Interviewer: How does a binder cover a small nonpolar patch that is ringed by acidic side chains and exposed loop backbone? That is the problem at this site on a putative restriction endonuclease domain-containing protein.

The target sequence is: MTTTTKQRITTAEELMDMPGDGHRYELVRGELRKMAPAGSEHGEVASDINASLNLYVKANGLGRTYAAETGFFLGTDPDHVRAPDVAFVRRERTEAIGRPDGYWPEAPDLAIEVISPNDRYTEVDEKVADWLAAGTRMVVVVNPRNKTVKVHRSPTDVATLTIADILDGSDVVPGWQMPITDIFAN

The starting minibinder, 89 residues long, is: MSPPEEILEEFRRRARELRAAYERLREESRASPLPPGEREARFRRAAKRLRGKLEFAYFRAVYLLRPYGEAILRRAEAVFREAQAFLRQ

Predicted starting complex, target first:
């Protein structure tokens, strides 16, 4: 597949100016990356998780949640911007920073990535490493195909959850829980 | 010029460019033959894009200036606040 939108976009500012073509893009250390096409299952899972998280976060005044269209600035020279499927930023940070018109200036406290069929394992591993290195406290990788959820707290602290388990926000989203059965209920 | 002063001056230059772009955008909107509702909607979208670019330029400046201490960060913030207020009028 050939597209003119990949030609020589290396900066976040250029990405902001890019005409819409129905696809979403990230900048991974100066390289424009087309995000894998999402199917209805990916969208449904991401939507269900964000709804559970958002309801809880708002009810308890814990901060704000963001959907896939929000980009997070992770660095420059070269520019690095990623957009997770679901994000949470704690209240102290949202009060200090407000509501940016563009990118969020720092990594979120929680990033949730829902695997789509076209994702490569190496690309998912790279995303997780990037989030953790940028200061994200918890990275959750949801695999709808095998109905597992991996919770990354550091490069060496990874828990695998299955249908019998509960996704727990831990100290990052205190008191938030979502049974894994609820993530994959449809 | 020292590295932190070069970074700050680059941000100042970028802020001035974005202020000028905002002024041109407002002039073009005033002169547009489009219906008033359409003019305003187009203006708001484009203005939001310019504010996002200012934010990015500021975040980049902060990222690069952080090792050089709080005094120069406060100078960058002052530039940002002035330009941001201009782009919100």
């Amino acid at each position: 597949m050939t597209t003119t939108t990949k030609q020589r976009i290396t900066t976040a500012e250029e990405l902001m100016d890019m005409p819409g073509d129905g696809h979403r893009y990230e900048l991974v250390r100066g390289e424009l990356r087309k995000m894998a096409p999402a199917g209805s299952e990916h969208g449904e899972v991401a939507s269900d998780i964000n709804a559970s998280l958002n309801l809880y976060v708002k009810a308890n005044g814990l901060g704000r949640t963001y959907a896939a269209e929000t980009g997070f600035f992770l660095g420059t020279d070269p520019d690095h911007v990623r957009a997770p499927d679901v994000a949470f930023v704690r209240r102290e940070r949202t009060e200090a920073i407000g509501r940016p018109d563009g990118y969020w200036p720092e990594a979120p406290d929680l990033a949730i990535e829902v695997i789509s069929p076209n994702d490569r394992y190496t690309e998912v591993d790279e995303k997780v490493a990037d989030w953790l290195a940028a200061g994200t406290r918890m990275v959750v990788v949801v695999n709808p195909r095998n109905k597992t959820v991996k919770v990354h707290r550091s490069p060496t602290d990874v828990a695998t959850l299955t249908i019998a388990d509960i996704l727990d926000g831990s100290d990052v989203v205190p008191g938030w829980q979502m049974p894994i059965t609820d993530i994959f209920a449809n | 010029m020292s590295p932190p002063e070069e970074i700050l001056e680059e941000f100042r230059r970028r802020a001035r460019e974005l202020r000028a772009a905002y002024e041109r955008l407002r002039e073009e909107s005033r002169a547009s033959p489009l219906p008033p509702g359409e003019r305003e909607a187009r203006f708001r979208r484009a203005a939001k894009r310019l504010r996002g670019k200012l934010e990015f330029a500021y975040f980049r400046a902060v990222y690069l200036l952080r090792p050089y201490g709080e005094a120069i960060l406060r100078r960058a913030e002052a530039v940002f606040r002035e330009a941001q207020a201009f782009l919100r009028q």

Designer: Every structure and binding outcome here comes from a prediction model, not from measurement. The binder lays its second helix across the target's Ala12, Met16, Phe73, Tyr103 and Pro105. Around that patch sit the target's acids, including Glu13 and Asp17 on a helix and Asp77 and Asp101 on separate loops.

Interviewer: What happens on mutating the binder's arginine 14 to lysine?

Designer: The variant scores below the start. Arg14, on the first helix, forms a salt bridge with the target's Glu13, and with lysine the model cannot place the binder reliably. Since the charge is kept, arginine's reach or its broad guanidinium group may matter.

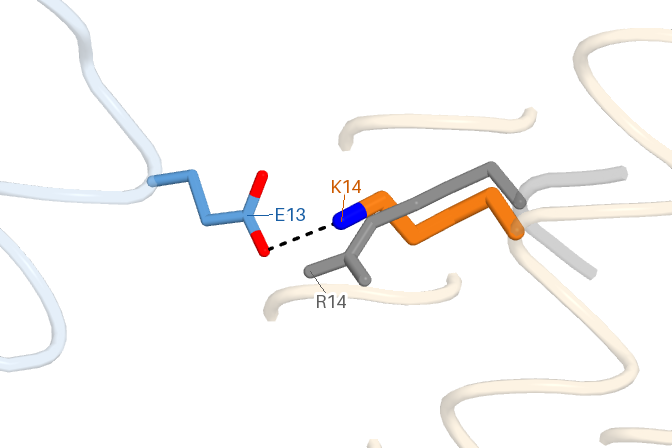
Arginine 14 to lysine beside the target's Glu13, with the old side chain gray, the new one orange and target residues blue. These views use one predicted model apiece and draw its polar contacts as dashes; a bond that most other predictions lack is treated as absent in the text.

Interviewer: And arginine 60 to histidine together with tyrosine 63 to leucine?

Designer: By the model, binding becomes less likely. On the second helix, Arg60 rests against the target's Thr76, hydrogen-bonds to it and pairs with Asp77, while Tyr63 covers the target's Phe73, Gly75 and Thr76. The variant has no dependable bound arrangement. Shorter side chains may fail to reach, but neither mutation can be blamed individually.

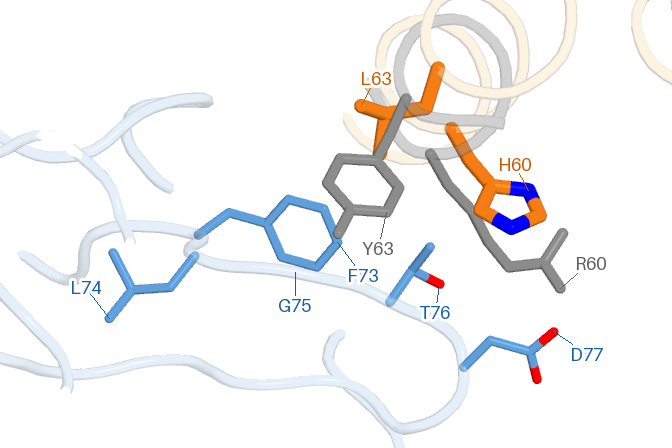
Arginine 60 to histidine and tyrosine 63 to leucine, with target residues Phe73 through Asp77.

Interviewer: What about lysine 53 to tyrosine?

Designer: That also scores below the start. Lys53, on the second helix, lies against the target's Glu13 and makes a salt bridge with Asp17. A neutral ring cannot replace that charge pairing, which may be why the binder's placement becomes uncertain.

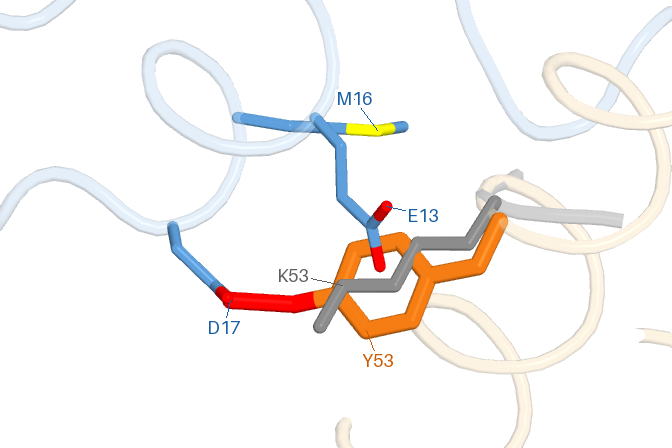
Lysine 53 to tyrosine near the target's Glu13, Met16 and Asp17.

Interviewer: How does phenylalanine 56 to isoleucine fare?

Designer: The modelled interaction gets much stronger, making this the best design so far. Phe56, midway along the second helix, touches the target's Ala12, Met16, Phe73 and Tyr103. Isoleucine gives up Phe73, keeps the others and adds Glu13. A smaller, branched hydrophobe plausibly lets the helix settle better onto the patch. Ile56 is carried forward.

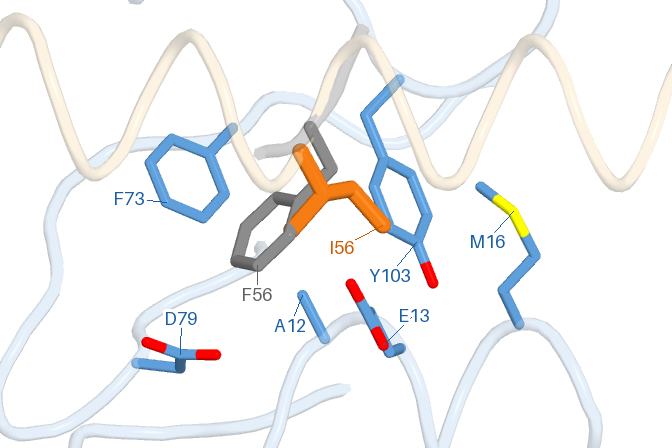
Phenylalanine 56 to isoleucine among the target's Ala12, Glu13, Met16, Phe73 and Tyr103.

Interviewer: On that background, what does arginine 60 to asparagine do?

Designer: It weakens the modelled interaction. Asparagine still touches and hydrogen-bonds to the target's Thr76, but the salt bridge to Asp77 disappears. That suggests the positive charge contributes something polarity alone does not.

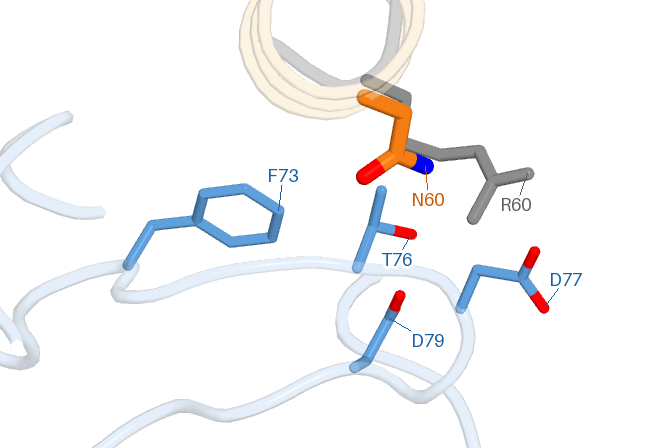
Arginine 60 to asparagine beside the target's Thr76 and Asp77.

Interviewer: And glutamate 55 to leucine?

Designer: It scores far below the best design so far. Glu55, on the second helix, sits near the like charge of the target's Asp101, yet hydrogen-bonds to the backbone of Asp101 and Gly102. Leucine touches only the target's Pro100 and Pro105. Salt bridges shift too: the binder's Arg60 leaves Asp77 for Glu13, which Arg14 releases, while its Arg49 and Arg66 pick up the target's Asp17 and Glu106. The backbone bonds seem worth more than relief from repulsion.

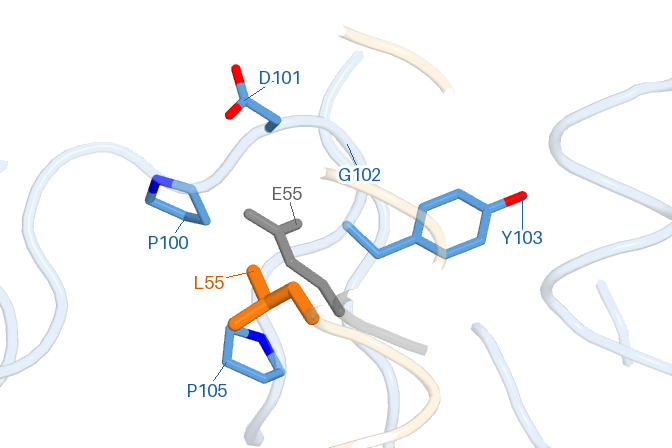
Glutamate 55 to leucine against the target's Pro100, Asp101, Gly102 and Pro105.

Interviewer: What comes of glutamate 6 to glutamine with leucine 65 to glycine?

Designer: This variant is more likely to bind, by the model, and both mutations are kept. Neither position 6 on the first helix nor position 65 on the second holds a steady contact with the target, before or after. The binder's Arg66 gains a salt bridge with the target's Glu106, but the contacts don't reveal why, or which mutation is responsible.

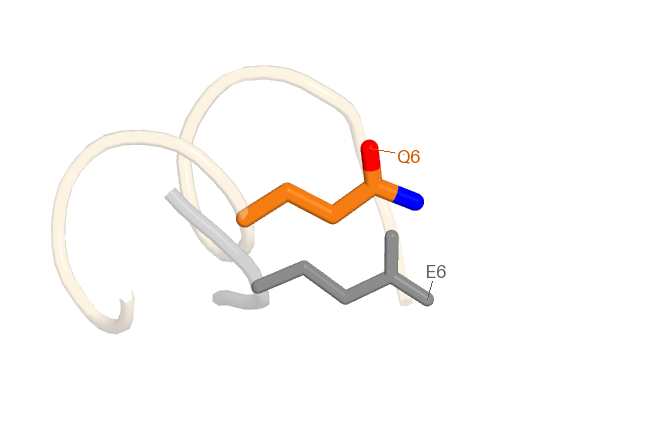
Glutamate 6 to glutamine, with no target residue near enough to draw.

Interviewer: How about phenylalanine 59 to tyrosine?

Designer: It scores above the best design so far and takes its place. Phe59, on the second helix, lies against the target's Phe73 and Pro105. Tyrosine retains both, adds Tyr103 and Trp104, and hydrogen-bonds to the Tyr103 backbone. The hydroxyl appears to anchor the ring to the loop without sacrificing nonpolar contact.

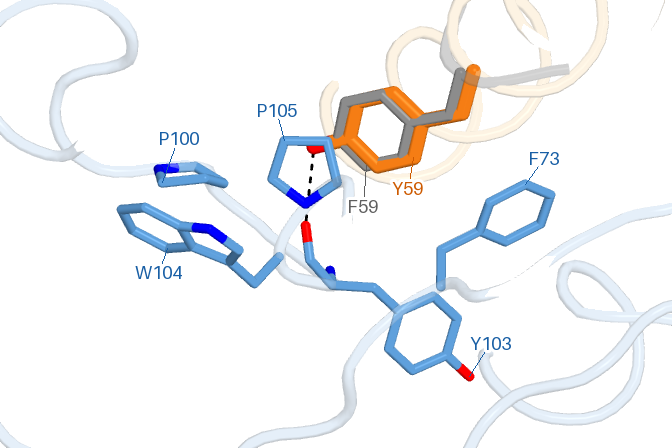
Phenylalanine 59 to tyrosine with the target's Phe73, Tyr103, Trp104 and Pro105.

Interviewer: What about glutamate 23 to arginine plus glycine 52 to arginine?

Designer: The model finds binding far less likely. Glu23, on the first helix, has no lasting target contact, whereas Gly52, on the second, just grazes the target's Met16, Asp101 and Gly102. With both arginines, no convincing complex emerges. Crowding at position 52 is plausible, though this pair cannot establish it.

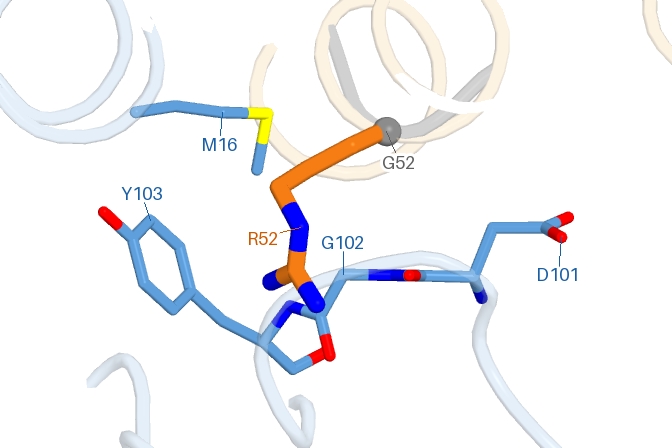
Glycine 52 to arginine, overlaid on the earlier design's pose, near the target's Met16, Asp101 and Gly102.

Interviewer: And leucine 64 to histidine?

Designer: The modelled interaction gets much weaker. Leu64, on the second helix, leans on the target's Thr76, and histidine trades that for a hydrogen bond to Asp77. The binder's Tyr59, Tyr63 and Arg66 also lose their respective packing on Tyr103, packing on Gly75 and salt bridge with Glu106, so the disturbance seems to spread.

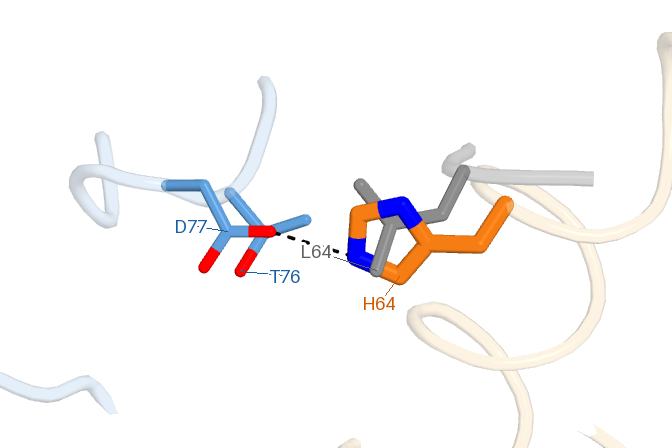
Leucine 64 to histidine beside the target's Thr76 and Asp77.

Interviewer: What does leucine 64 to arginine give?

Designer: A variant that scores below the best design so far. Arginine exchanges the target's Thr76 for a salt bridge with Asp77, and the binder's Tyr63 gains hydrogen bonds to the backbone of the target's Leu74 and Pro105. Both replacements at 64 abandon Thr76, suggesting that leucine's packing outweighs these polar gains.

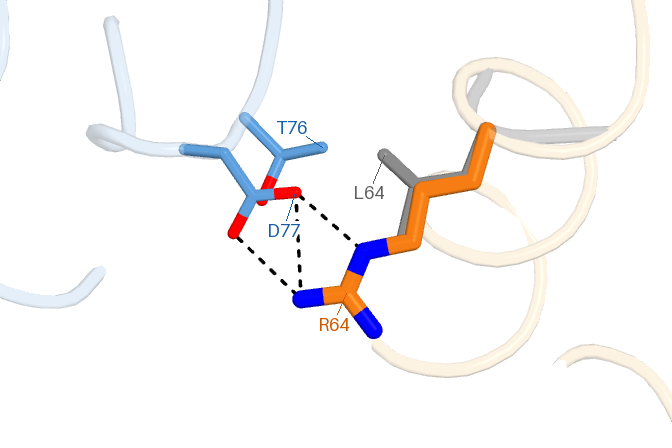
Leucine 64 to arginine with the target's Thr76 and Asp77.

Interviewer: How does glycine 52 to lysine do?

Designer: It is far less likely to bind, by the model. Where glycine fits close to the target's Met16, Asp101 and Gly102, lysine leaves the binder without a trustworthy placement. This mutation stands alone, supporting the inference that a long side chain has no room here, even with an acid nearby.

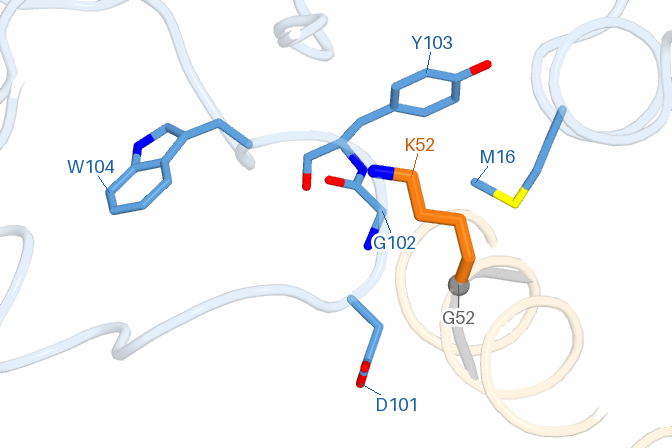
Glycine 52 to lysine, overlaid on the earlier design's pose, near the target's Met16, Asp101 and Gly102.

Interviewer: And tyrosine 59 to isoleucine?

Designer: The modelled interaction weakens sharply. Isoleucine still meets the target's Phe73 and Pro105 but loses Tyr103, Trp104 and the backbone hydrogen bond. Hydrophobicity alone apparently cannot substitute for tyrosine's reach and hydroxyl.

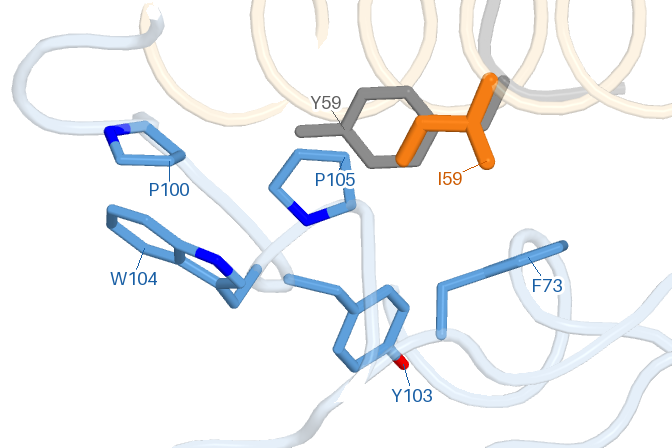
Tyrosine 59 to isoleucine among the target's Phe73, Tyr103, Trp104 and Pro105.

Interviewer: What about lysine 48 to tyrosine?

Designer: That scores below the best design so far. Lys48, on the second helix, rests on the target's Asp101. Tyrosine keeps the contact and hydrogen-bonds to that residue's backbone, while the binder's Arg88 gains a salt bridge to it. Those gains don't explain the decline, though losing a positive charge beside an acid might.

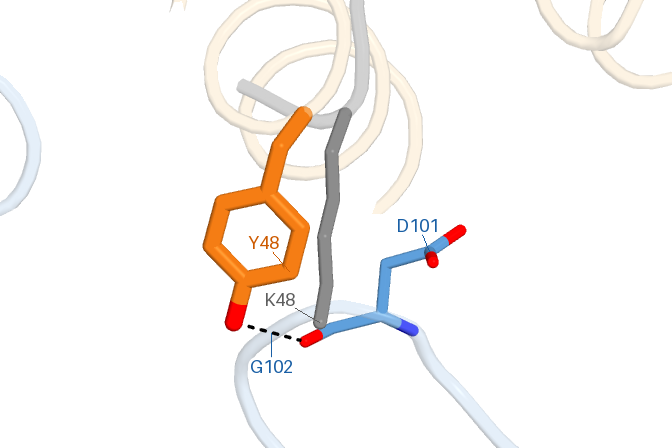
Lysine 48 to tyrosine near the target's Asp101 and Gly102.

Interviewer: What happens with glutamate 55 to isoleucine and tyrosine 59 to leucine?

Designer: Predicted binding is much weaker. Ile55 still touches the target's Pro100 and Asp101, and Leu59 its Phe73 and Pro105, but neither side chain can hydrogen-bond to the loop backbone. The binder's Arg66 loses Glu106 as its Arg88 pairs with Asp101. Given the single mutations at these positions, both probably contribute.

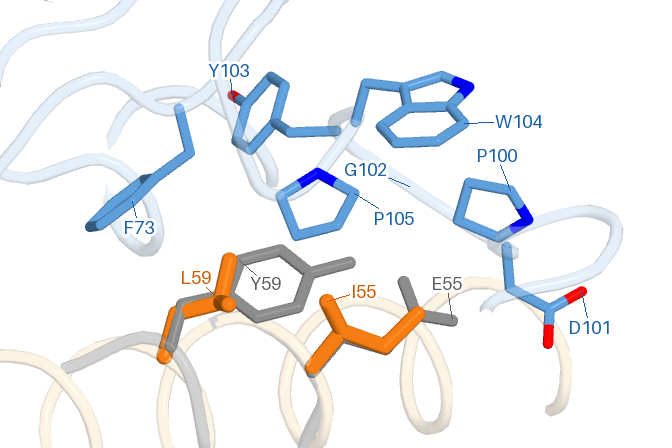
Glutamate 55 to isoleucine and tyrosine 59 to leucine, with the target's Phe73 and Pro100 through Pro105.

Interviewer: And arginine 51 to glycine with tyrosine 59 to threonine?

Designer: The pair scores far below the best design so far. Arg51, on the second helix, lies against the target's Asp101 and forms a salt bridge with it. With that side chain and the Tyr59 ring gone, the model settles on no reliable complex. Both grip the same target loop, but their shares of the loss cannot be separated.

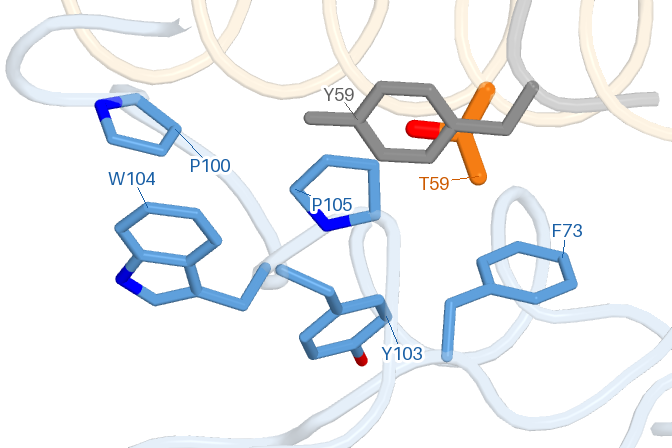
Tyrosine 59 to threonine near the target's Phe73, Tyr103, Trp104 and Pro105.

Interviewer: How does glutamate 55 to glutamine fare?

Designer: Binding becomes far less likely, by the model. Glutamine keeps the packing on the target's Pro100 and Asp101 and the Asp101 backbone bond, but loses the bond to Gly102. The binder's Lys48 also slips off Asp101. The carboxylate probably suits this loop because both its oxygens can accept hydrogen bonds from backbone amides.

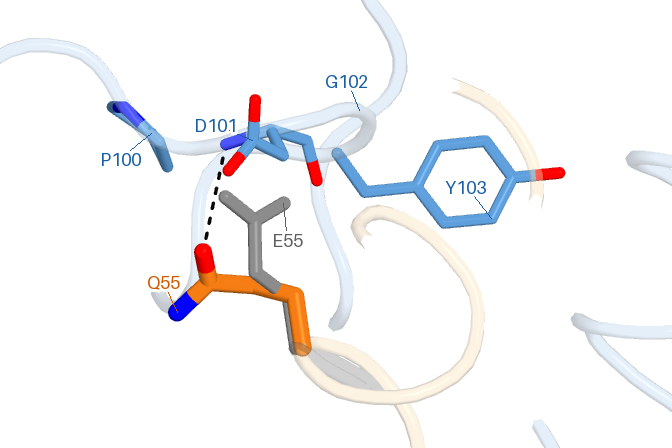
Glutamate 55 to glutamine against the target's Pro100, Asp101 and Gly102.

Interviewer: Which design is best overall?

Designer: The one combining glutamate 6 to glutamine, phenylalanine 56 to isoleucine, phenylalanine 59 to tyrosine and leucine 65 to glycine. It scores far above the start, and its interface is confidently predicted.

Its sequence is: MSPPEQILEEFRRRARELRAAYERLREESRASPLPPGEREARFRRAAKRLRGKLEIAYYRAVYLGRPYGEAILRRAEAVFREAQAFLRQ

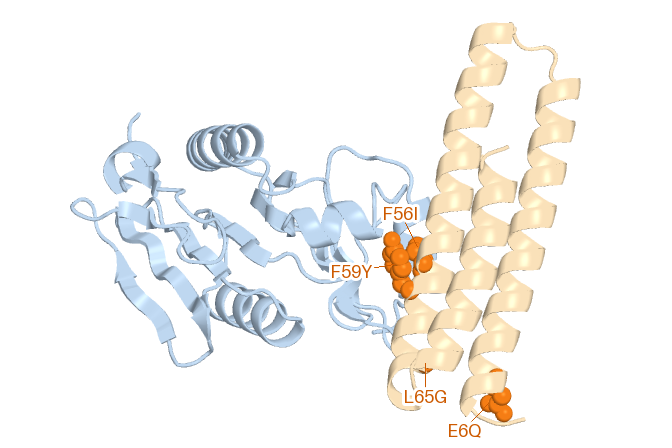
The whole final complex, with the target pale blue, the binder pale orange and side chains that differ from the start as orange spheres.

Interviewer: So what does this target want from a binder?

Designer: The predictions favor a helix with compact, hydrophobic isoleucine at 56, leucine at 64 against the target's Thr76, and glycine at 52, where space looks tight. They favor glutamate at 55 and tyrosine at 59, both hydrogen-bonding to the target's loop backbone. Around these, the binder's Arg14, Lys48, Arg51, Lys53, Arg60 and Arg66 meet the acidic rim, and its Tyr63 covers the target's Gly75 and Thr76, although positions 51, 63 and 66 are never varied alone.

The predictions argue against long side chains at 52, aliphatic ones at 59, lysine at 14 and neutral replacements at 48, 53 or 60. They also warn against simple charge matching: removing the acid at 55 or adding a base at 64 weakens the modelled interaction, even on this acidic surface.